# Reshaping a nanobody against AerA

A phenylalanine on a helix of AerA, a protein from Streptomycetaceae, sits among the aromatic side chains of the nanobody that we start from. All structures and binding changes here come from computation, with nothing measured at the bench.

Target: MDNEVRHSVTRIWEDVLRLDDLAAGDNFFELGGHSLSASQVISRIRDSLQVEVSLAAFFEYPTIAELAHFVARQRALAHADGPRREKGEG

Starting nanobody: QVQLQESGGGLVQAGGSLRLSCAASGSIISIDYQGWYRQAPGKEREFVAAIDGGDLLFYRDSVKGRFTISRDNAKNTVYLQMNSLKPEDTAVYYCAAIRRRGRRSKFYWGQGTQVTVSS

Here is the predicted structure of the unmutated complex.
């Protein structure tokens, strides 16, 4: 079920890191990732997948599979929060 | 290569404090990040805290406000001050370092130190 998100995350990493043929188990930092490249990945994930990812998340979820699973879960939670709208309540 | 030696683990009551230390030696000039991970029995390893070369700090949400990572460059040692400990903090704590090798980096790990928080 995470295939679409994992493919998107893989392509984003490949583009940002200028690498090919990345695998689900590849680690962002071992591939040469740093704070600047992480910020670029975060921006692209926000733009294409509508999920906000913190820099700290890369230490928690440093592989493609882990990060993609986290992103997919965040997307699912956003849809589950549905049409809740309250005006005027604190 | 980088060698990492942890110390400071032990048994402590809930609400107590421990300070973990990680002394680094070897090829330490190119270390970009140092930090701590932990693993409880039957669970996946999880990130706890990290510090980069510019002293920027990163924390897992569940430890923010309770744990503080710091570094003493003169001693090549990173510390994890753990306050307000809870039974769910029980785990083996691993020191980690990420050292740059050319265009890529490599993780280095210590042997781990046990932290047990009794209720």

Numbering is sequential along each chain and follows no antibody scheme. The binder surrounds that phenylalanine, target Phe59, with Tyr33, Phe47, Ala50 and Phe58, while its CDR3 loop lies along target Phe29, Glu30 and Leu31. Each round makes replacements in the best design so far, called the reference, and is judged against it.

## Round 1: S105V

Binder Ser105, in CDR3, forms a backbone-to-backbone hydrogen bond with target Glu30. Replacing it with valine brings a large predicted loss, and the nanobody can no longer be placed reliably. Valine branches close to the main chain and may disfavor the shape this bond needs.

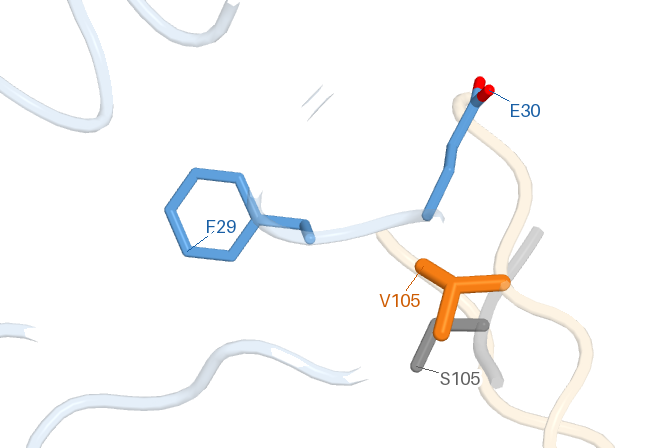
S105V beside target Phe29 and Glu30, with the old side chain gray, the new one orange and target residues blue. These views use one predicted model apiece and draw its polar contacts as dashes; the description keeps to bonds found in a majority of the models.

## Round 2: I29S, Y33F, F58Y, R103P

Binder Tyr33 lies against target Phe29 and Phe59 and hydrogen-bonds to Ser35, while binder Phe58 meets target Leu55 and Phe59. The binder's Arg103 grazes target Leu31 and Gly32, and its Ile29 has no stable contact.

Predicted affinity falls, and the binding geometry becomes uncertain. Losing the Tyr33 hydroxyl could contribute, but the replacements cannot be separated.

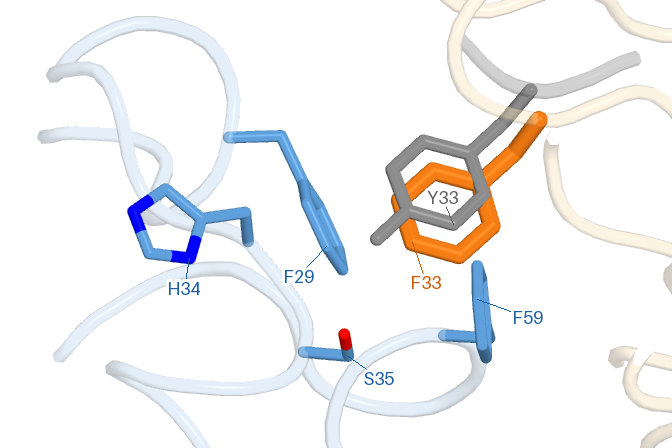
Y33F with target Phe29, His34, Ser35 and Phe59.

## Round 3: Y33S, I98Y, R104V, S105Y

Tyr33 now changes alongside three CDR3 residues, Ile98, Arg104 and Ser105, which contact target Phe29, Leu31 and Glu30, respectively. By the model, this variant is far less likely to bind. No dependable complex emerges, perhaps because CDR1 loses a packing ring while CDR3 becomes crowded.

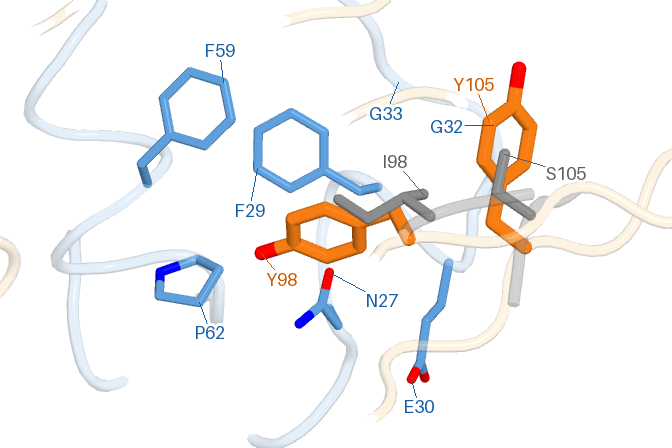
S105Y and I98Y near target Phe29, Glu30 and Phe59.

## Round 4: I31L, Y33W, G53F, S105G

Binder Ile31 and Gly53 make no lasting contact. Tyr33 spans the two target phenylalanines, and Ser105 holds the backbone of target Glu30. The set yields a predicted gain and becomes the reference.

Trp33 covers both rings without bonding to target Ser35, Gly105 keeps the backbone bond, and the other two have no steady partner. Binder Arg100 gains hydrogen bonds to the backbone of target Phe29 and Gly33. A broader ring and a more pliable loop are plausible causes, though neither is isolated.

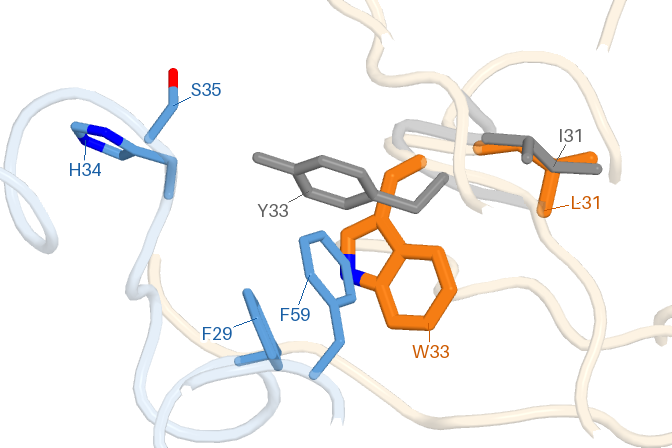
Y33W and I31L with target Phe29, His34, Ser35 and Phe59.

## Round 5: R100L

Besides making those bonds, Arg100 in CDR3 rests against target Gly32. Leucine here is predicted to impair binding. It finds no stable contact, probably because its shorter, nonpolar side chain cannot donate hydrogen bonds to backbone carbonyls.

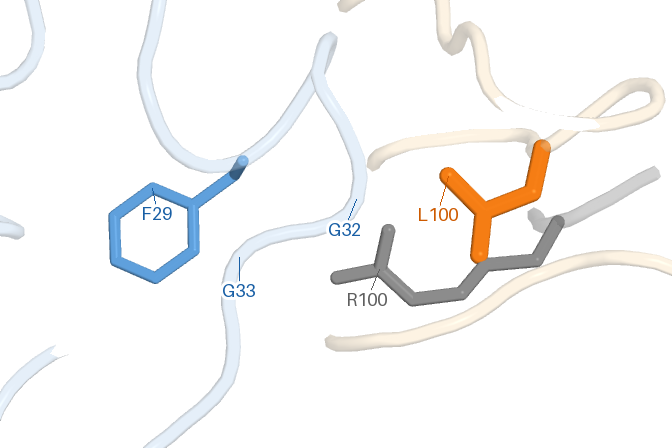
R100L beside target Phe29, Gly32 and Gly33.

## Round 6: G105P

Binder Gly105 pairs with the backbone of target Glu30. With proline, predicted affinity falls sharply and the docking is unresolved. Proline lacks an amide hydrogen and restricts the chain, either of which could break the pairing.

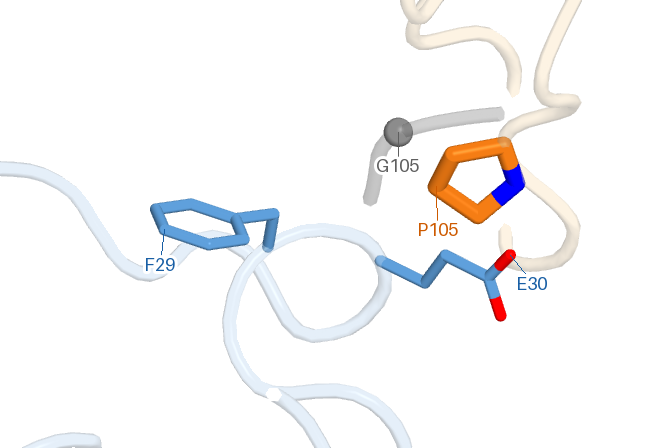
G105P beside target Phe29 and Glu30.

## Round 7: I98H, R100N

In CDR3, Ile98 touches target Phe29 and Glu30, and Arg100 bonds to the nearby target backbone. The two replacements are predicted to be very harmful. There is no trustworthy structure to inspect, but hydrophobic packing and arginine's reach may be lost together.

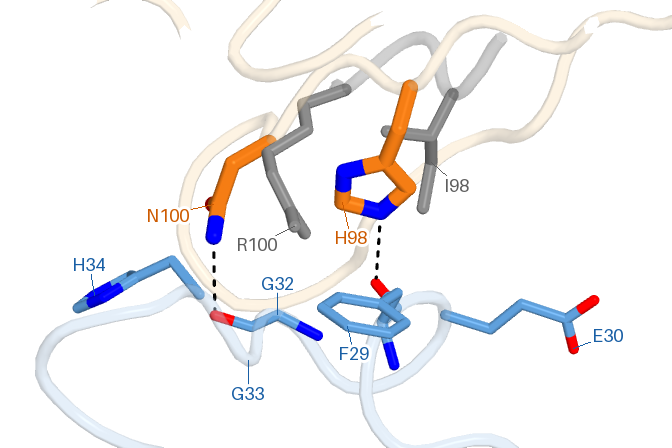
R100N and I98H with target Phe29, Glu30, Gly32, Gly33 and His34.

## Round 8: D52N

Asp52, in CDR2, lightly touches target Ser35. Its neutral counterpart, asparagine, produces a predicted loss. The light contact persists, so the contacts do not explain the result, though the charge may matter.

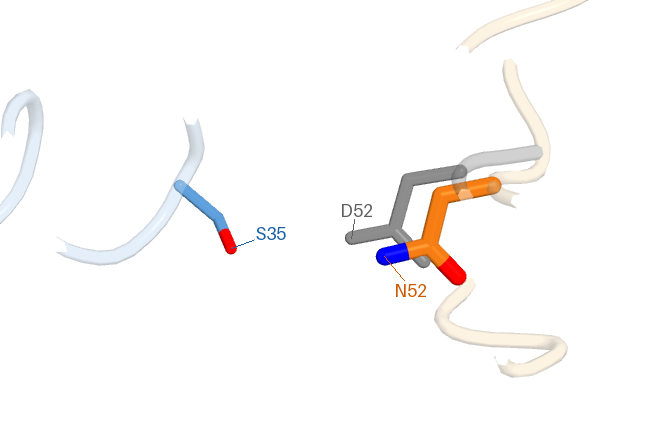
D52N next to target Ser35.

## Round 9: F58R, G105N

Binder Phe58 covers target Leu55 and Phe59, and binder Gly105 bonds to target Glu30. Replacing both makes binding much less likely, by the model, and leaves no reliable placement. A charge on a hydrophobic patch and a side chain at position 105 are both suspects.

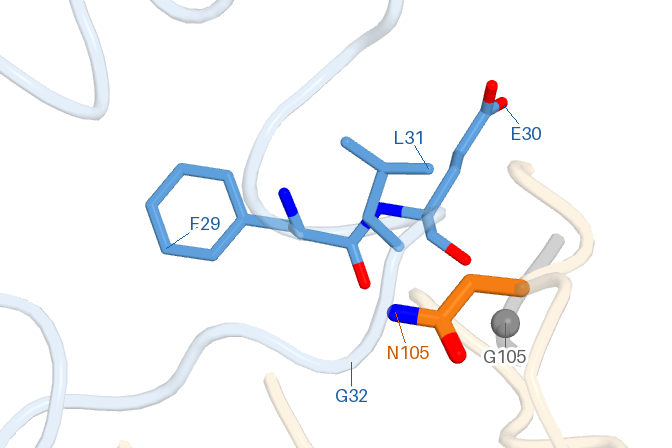
G105N, laid onto the reference pose, with target Phe29, Glu30, Leu31 and Gly32.

## Round 10: D32L

Asp32, in CDR1, has no consistent target partner. Predicted affinity rises with leucine, which is carried forward.

Leu32 has no such partner either, and binder Arg100 loses its bonds to the target backbone, so contacts leave the gain unexplained. An effect on the loop holding Trp33 is one possibility.

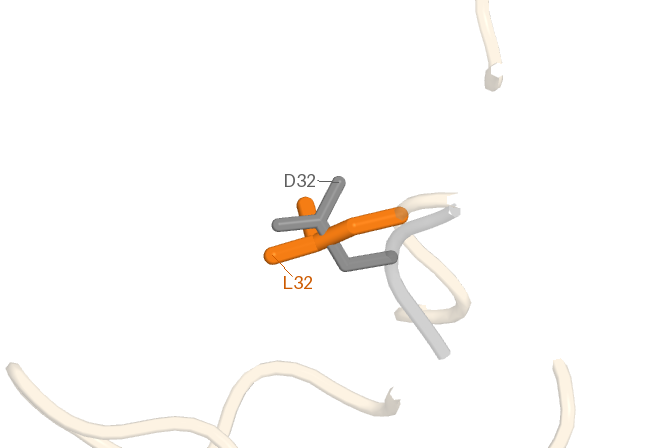
D32L, with no target residue close enough to draw.

## Round 11: F58G, R103D

In this reference, binder Phe58 lies on target Leu55, Ala56 and Phe59, and binder Arg103 hydrogen-bonds to the backbone of target Leu17. The predicted loss is large.

Gly58 only brushes target Ala56, and Asp103 loses the bond. Binder Leu57 now meets target Phe59, but apparently cannot make up for the missing ring and bond.

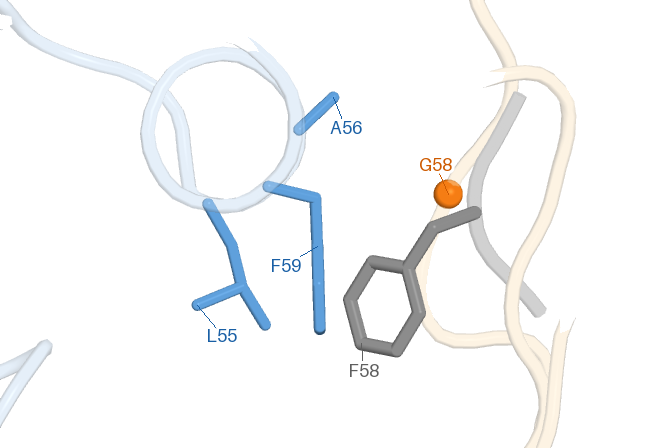
F58G with target Leu55, Ala56 and Phe59.

## Round 12: A50W

Ala50, in CDR2, sits directly against target Phe59. Tryptophan is predicted to impair binding severely, and no convincing complex forms. The small alanine probably leaves room for the target's ring that tryptophan would fill.

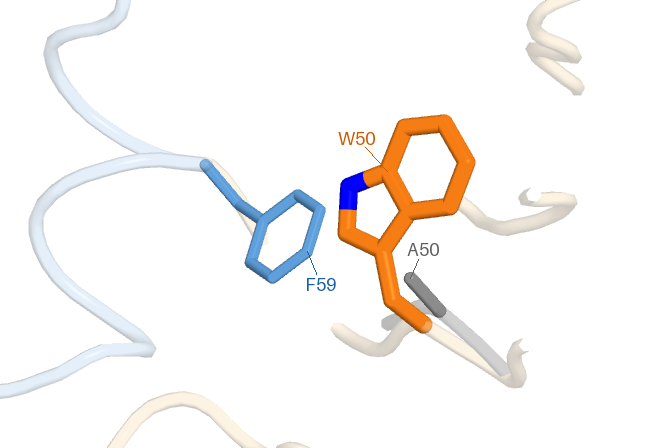
A50W beside target Phe59.

## Round 13: F58Y, I98F, R103G, F107V

Binder Phe58 covers the patch around target Leu55, and Arg103 reaches target Leu17. Binder Ile98 and Phe107 share target Phe29, with Phe107 also touching Glu30. Predicted affinity drops steeply.

Tyr58 and Phe98 still pack against the target, but Gly103 loses the hydrogen bond and Val107 merely skims target Glu30. Thinner CDR3 contact may contribute, as may the added hydroxyl at position 58.

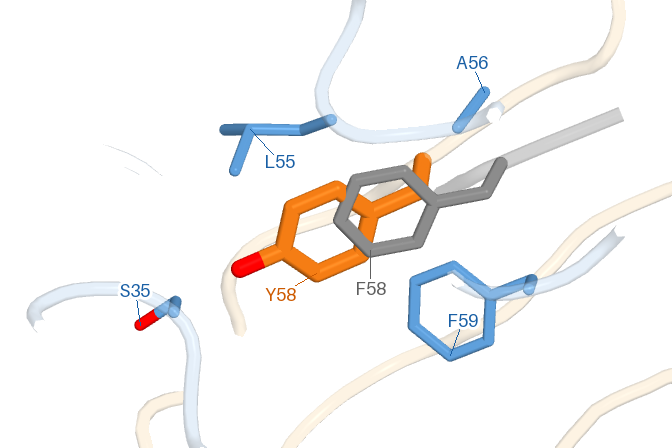
F58Y with target Ser35, Leu55, Ala56 and Phe59.

## Round 14: W33F, F58Y, R103I, F107L

Binder Trp33 bridges target Phe29 and Phe59, while Phe58, Arg103 and Phe107 have the contacts just described. The result is a large predicted loss.

Phe33 reaches both target rings with a smaller surface. Tyr58 gives up target Ala56, Ile103 loses the bond to target Leu17, and Leu107 trades packing for a bond from its backbone to target Glu30. These changes may add up, despite new packing by framework Tyr37 and Phe47.

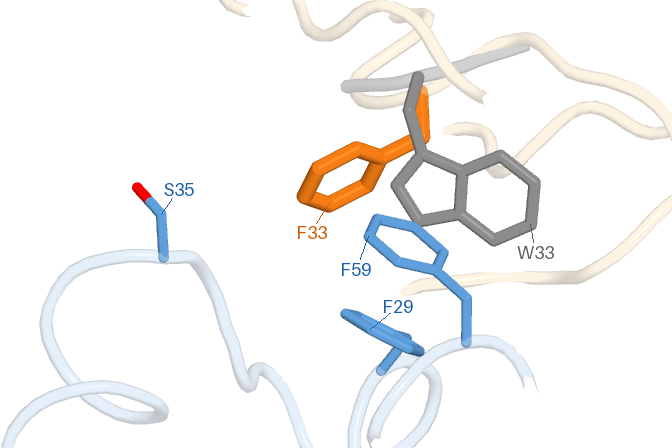
W33F with target Phe29, Ser35 and Phe59.

## Round 15: G54L

Gly54, in CDR2, makes no persistent contact. Leucine is predicted to improve binding and joins the reference. It settles against target Leu36, which suggests that it extends the interface by burying more hydrophobic surface.

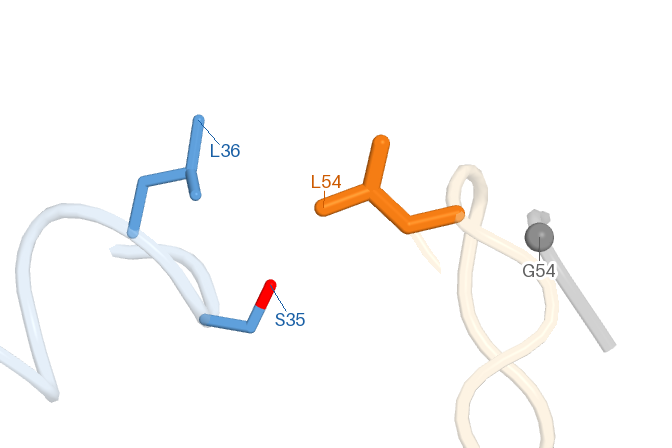
G54L beside target Ser35 and Leu36.

## Round 16: G105Y

Binder Gly105 engages target Glu30 through its backbone. Tyrosine here is predicted to be strongly harmful.

Tyr105 keeps the bond and adds packing with target Glu30 and Gly32, but binder Arg104 loses its contact with target Leu31. Fitting the ring may strain the loop more than the new contacts repay.

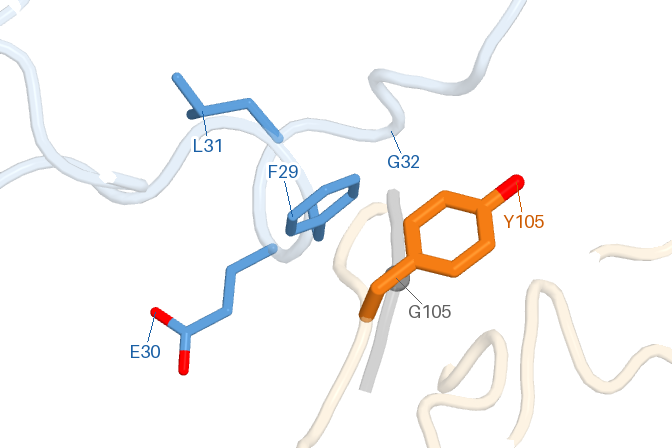
G105Y with target Phe29, Glu30, Leu31 and Gly32.

## Round 17: R101E

Arg101, in CDR3, has no regular target contact. Reversing its charge leaves predicted affinity essentially unchanged, and the reference stays. Glu101 also lacks a partner, which probably explains the tolerance, although binder Phe58 slips off target Ala56.

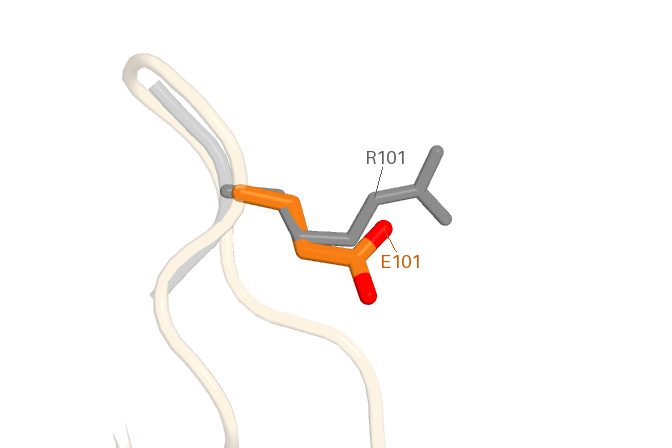
R101E, with no target residue near enough to show.

## Round 18: D52N, L56R, Y59R, I98T

Binder Asp52 now hydrogen-bonds to target Ser35. Its CDR2 neighbors Leu56 and Tyr59 graze target Ser35 and Ala56, respectively, and binder Ile98 rests on target Phe29.

Modelled binding weakens greatly, with no clear placement. D52N was unfavorable alone and may contribute, as may the added positive charge.

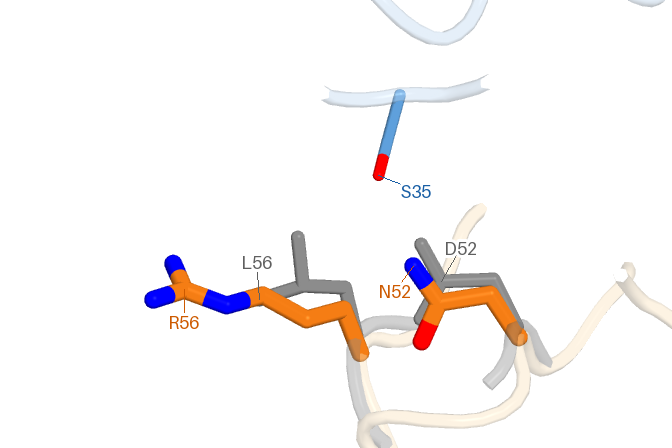
D52N and L56R, laid onto the reference pose, near target Ser35.

## Round 19: I98N, F107L

Binder Ile98 contacts target Phe29, while binder Phe107 spreads over target Asn27, Phe29 and Glu30. Together, the replacements are predicted to be helpful, and both are kept.

Asn98 only skims target Phe29 and Gly33, and Leu107 packs against target Glu30. The reduced packing does not explain the gain, and neither replacement can be credited alone.

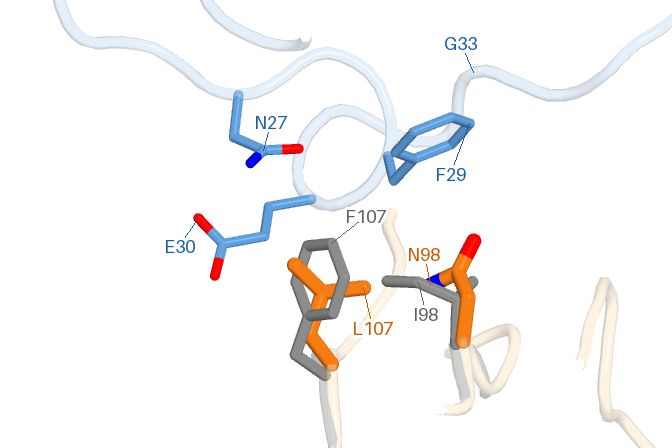
F107L and I98N with target Asn27, Phe29, Glu30 and Gly33.

## The resulting design

The best design carries I31L, D32L, Y33W, G53F, G54L, I98N, S105G and F107L. It shows a large predicted gain over the start, and its interface is modelled with confidence.

Final nanobody: QVQLQESGGGLVQAGGSLRLSCAASGSIISLLWQGWYRQAPGKEREFVAAIDFLDLLFYRDSVKGRFTISRDNAKNTVYLQMNSLKPEDTAVYYCAANRRRGRRGKLYWGQGTQVTVSS

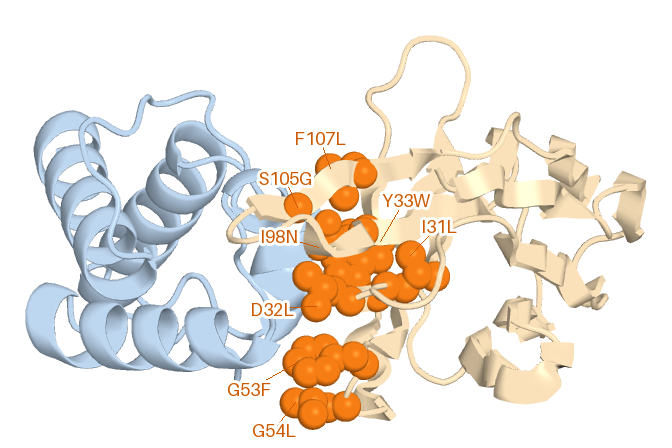
The final complex, with the target pale blue, the binder pale orange and side chains that differ from the start as orange spheres.

## What AerA wants from a binder

The predictions favor an aromatic enclosure for target Phe59: binder Trp33, which also covers target Phe29, together with Phe47, Phe58 and a small Ala50. Framework Tyr37 bonds to the backbone of target Phe59, and framework Arg60 forms a salt bridge with target Glu60, though these two and Phe47 are never varied.

In CDR2, they favor Asp52 facing target Ser35 and a hydrophobic Leu54 on target Leu36. Between them, Phe53 ends up against target His34. In CDR1, leucine is preferred to aspartate at position 32 despite having no steady contact.

In CDR3, they favor a very small residue at position 105, glycine in the best design, for backbone pairing with target Glu30. Asn98 and Leu107 are supported as a pair, and position 101 tolerates either charge.

The predictions argue against valine, proline or tyrosine at binder position 105, a bulky ring at 50 and asparagine at 52. Phe58 is also best kept, since every variant replacing it fares worse, although always alongside other replacements.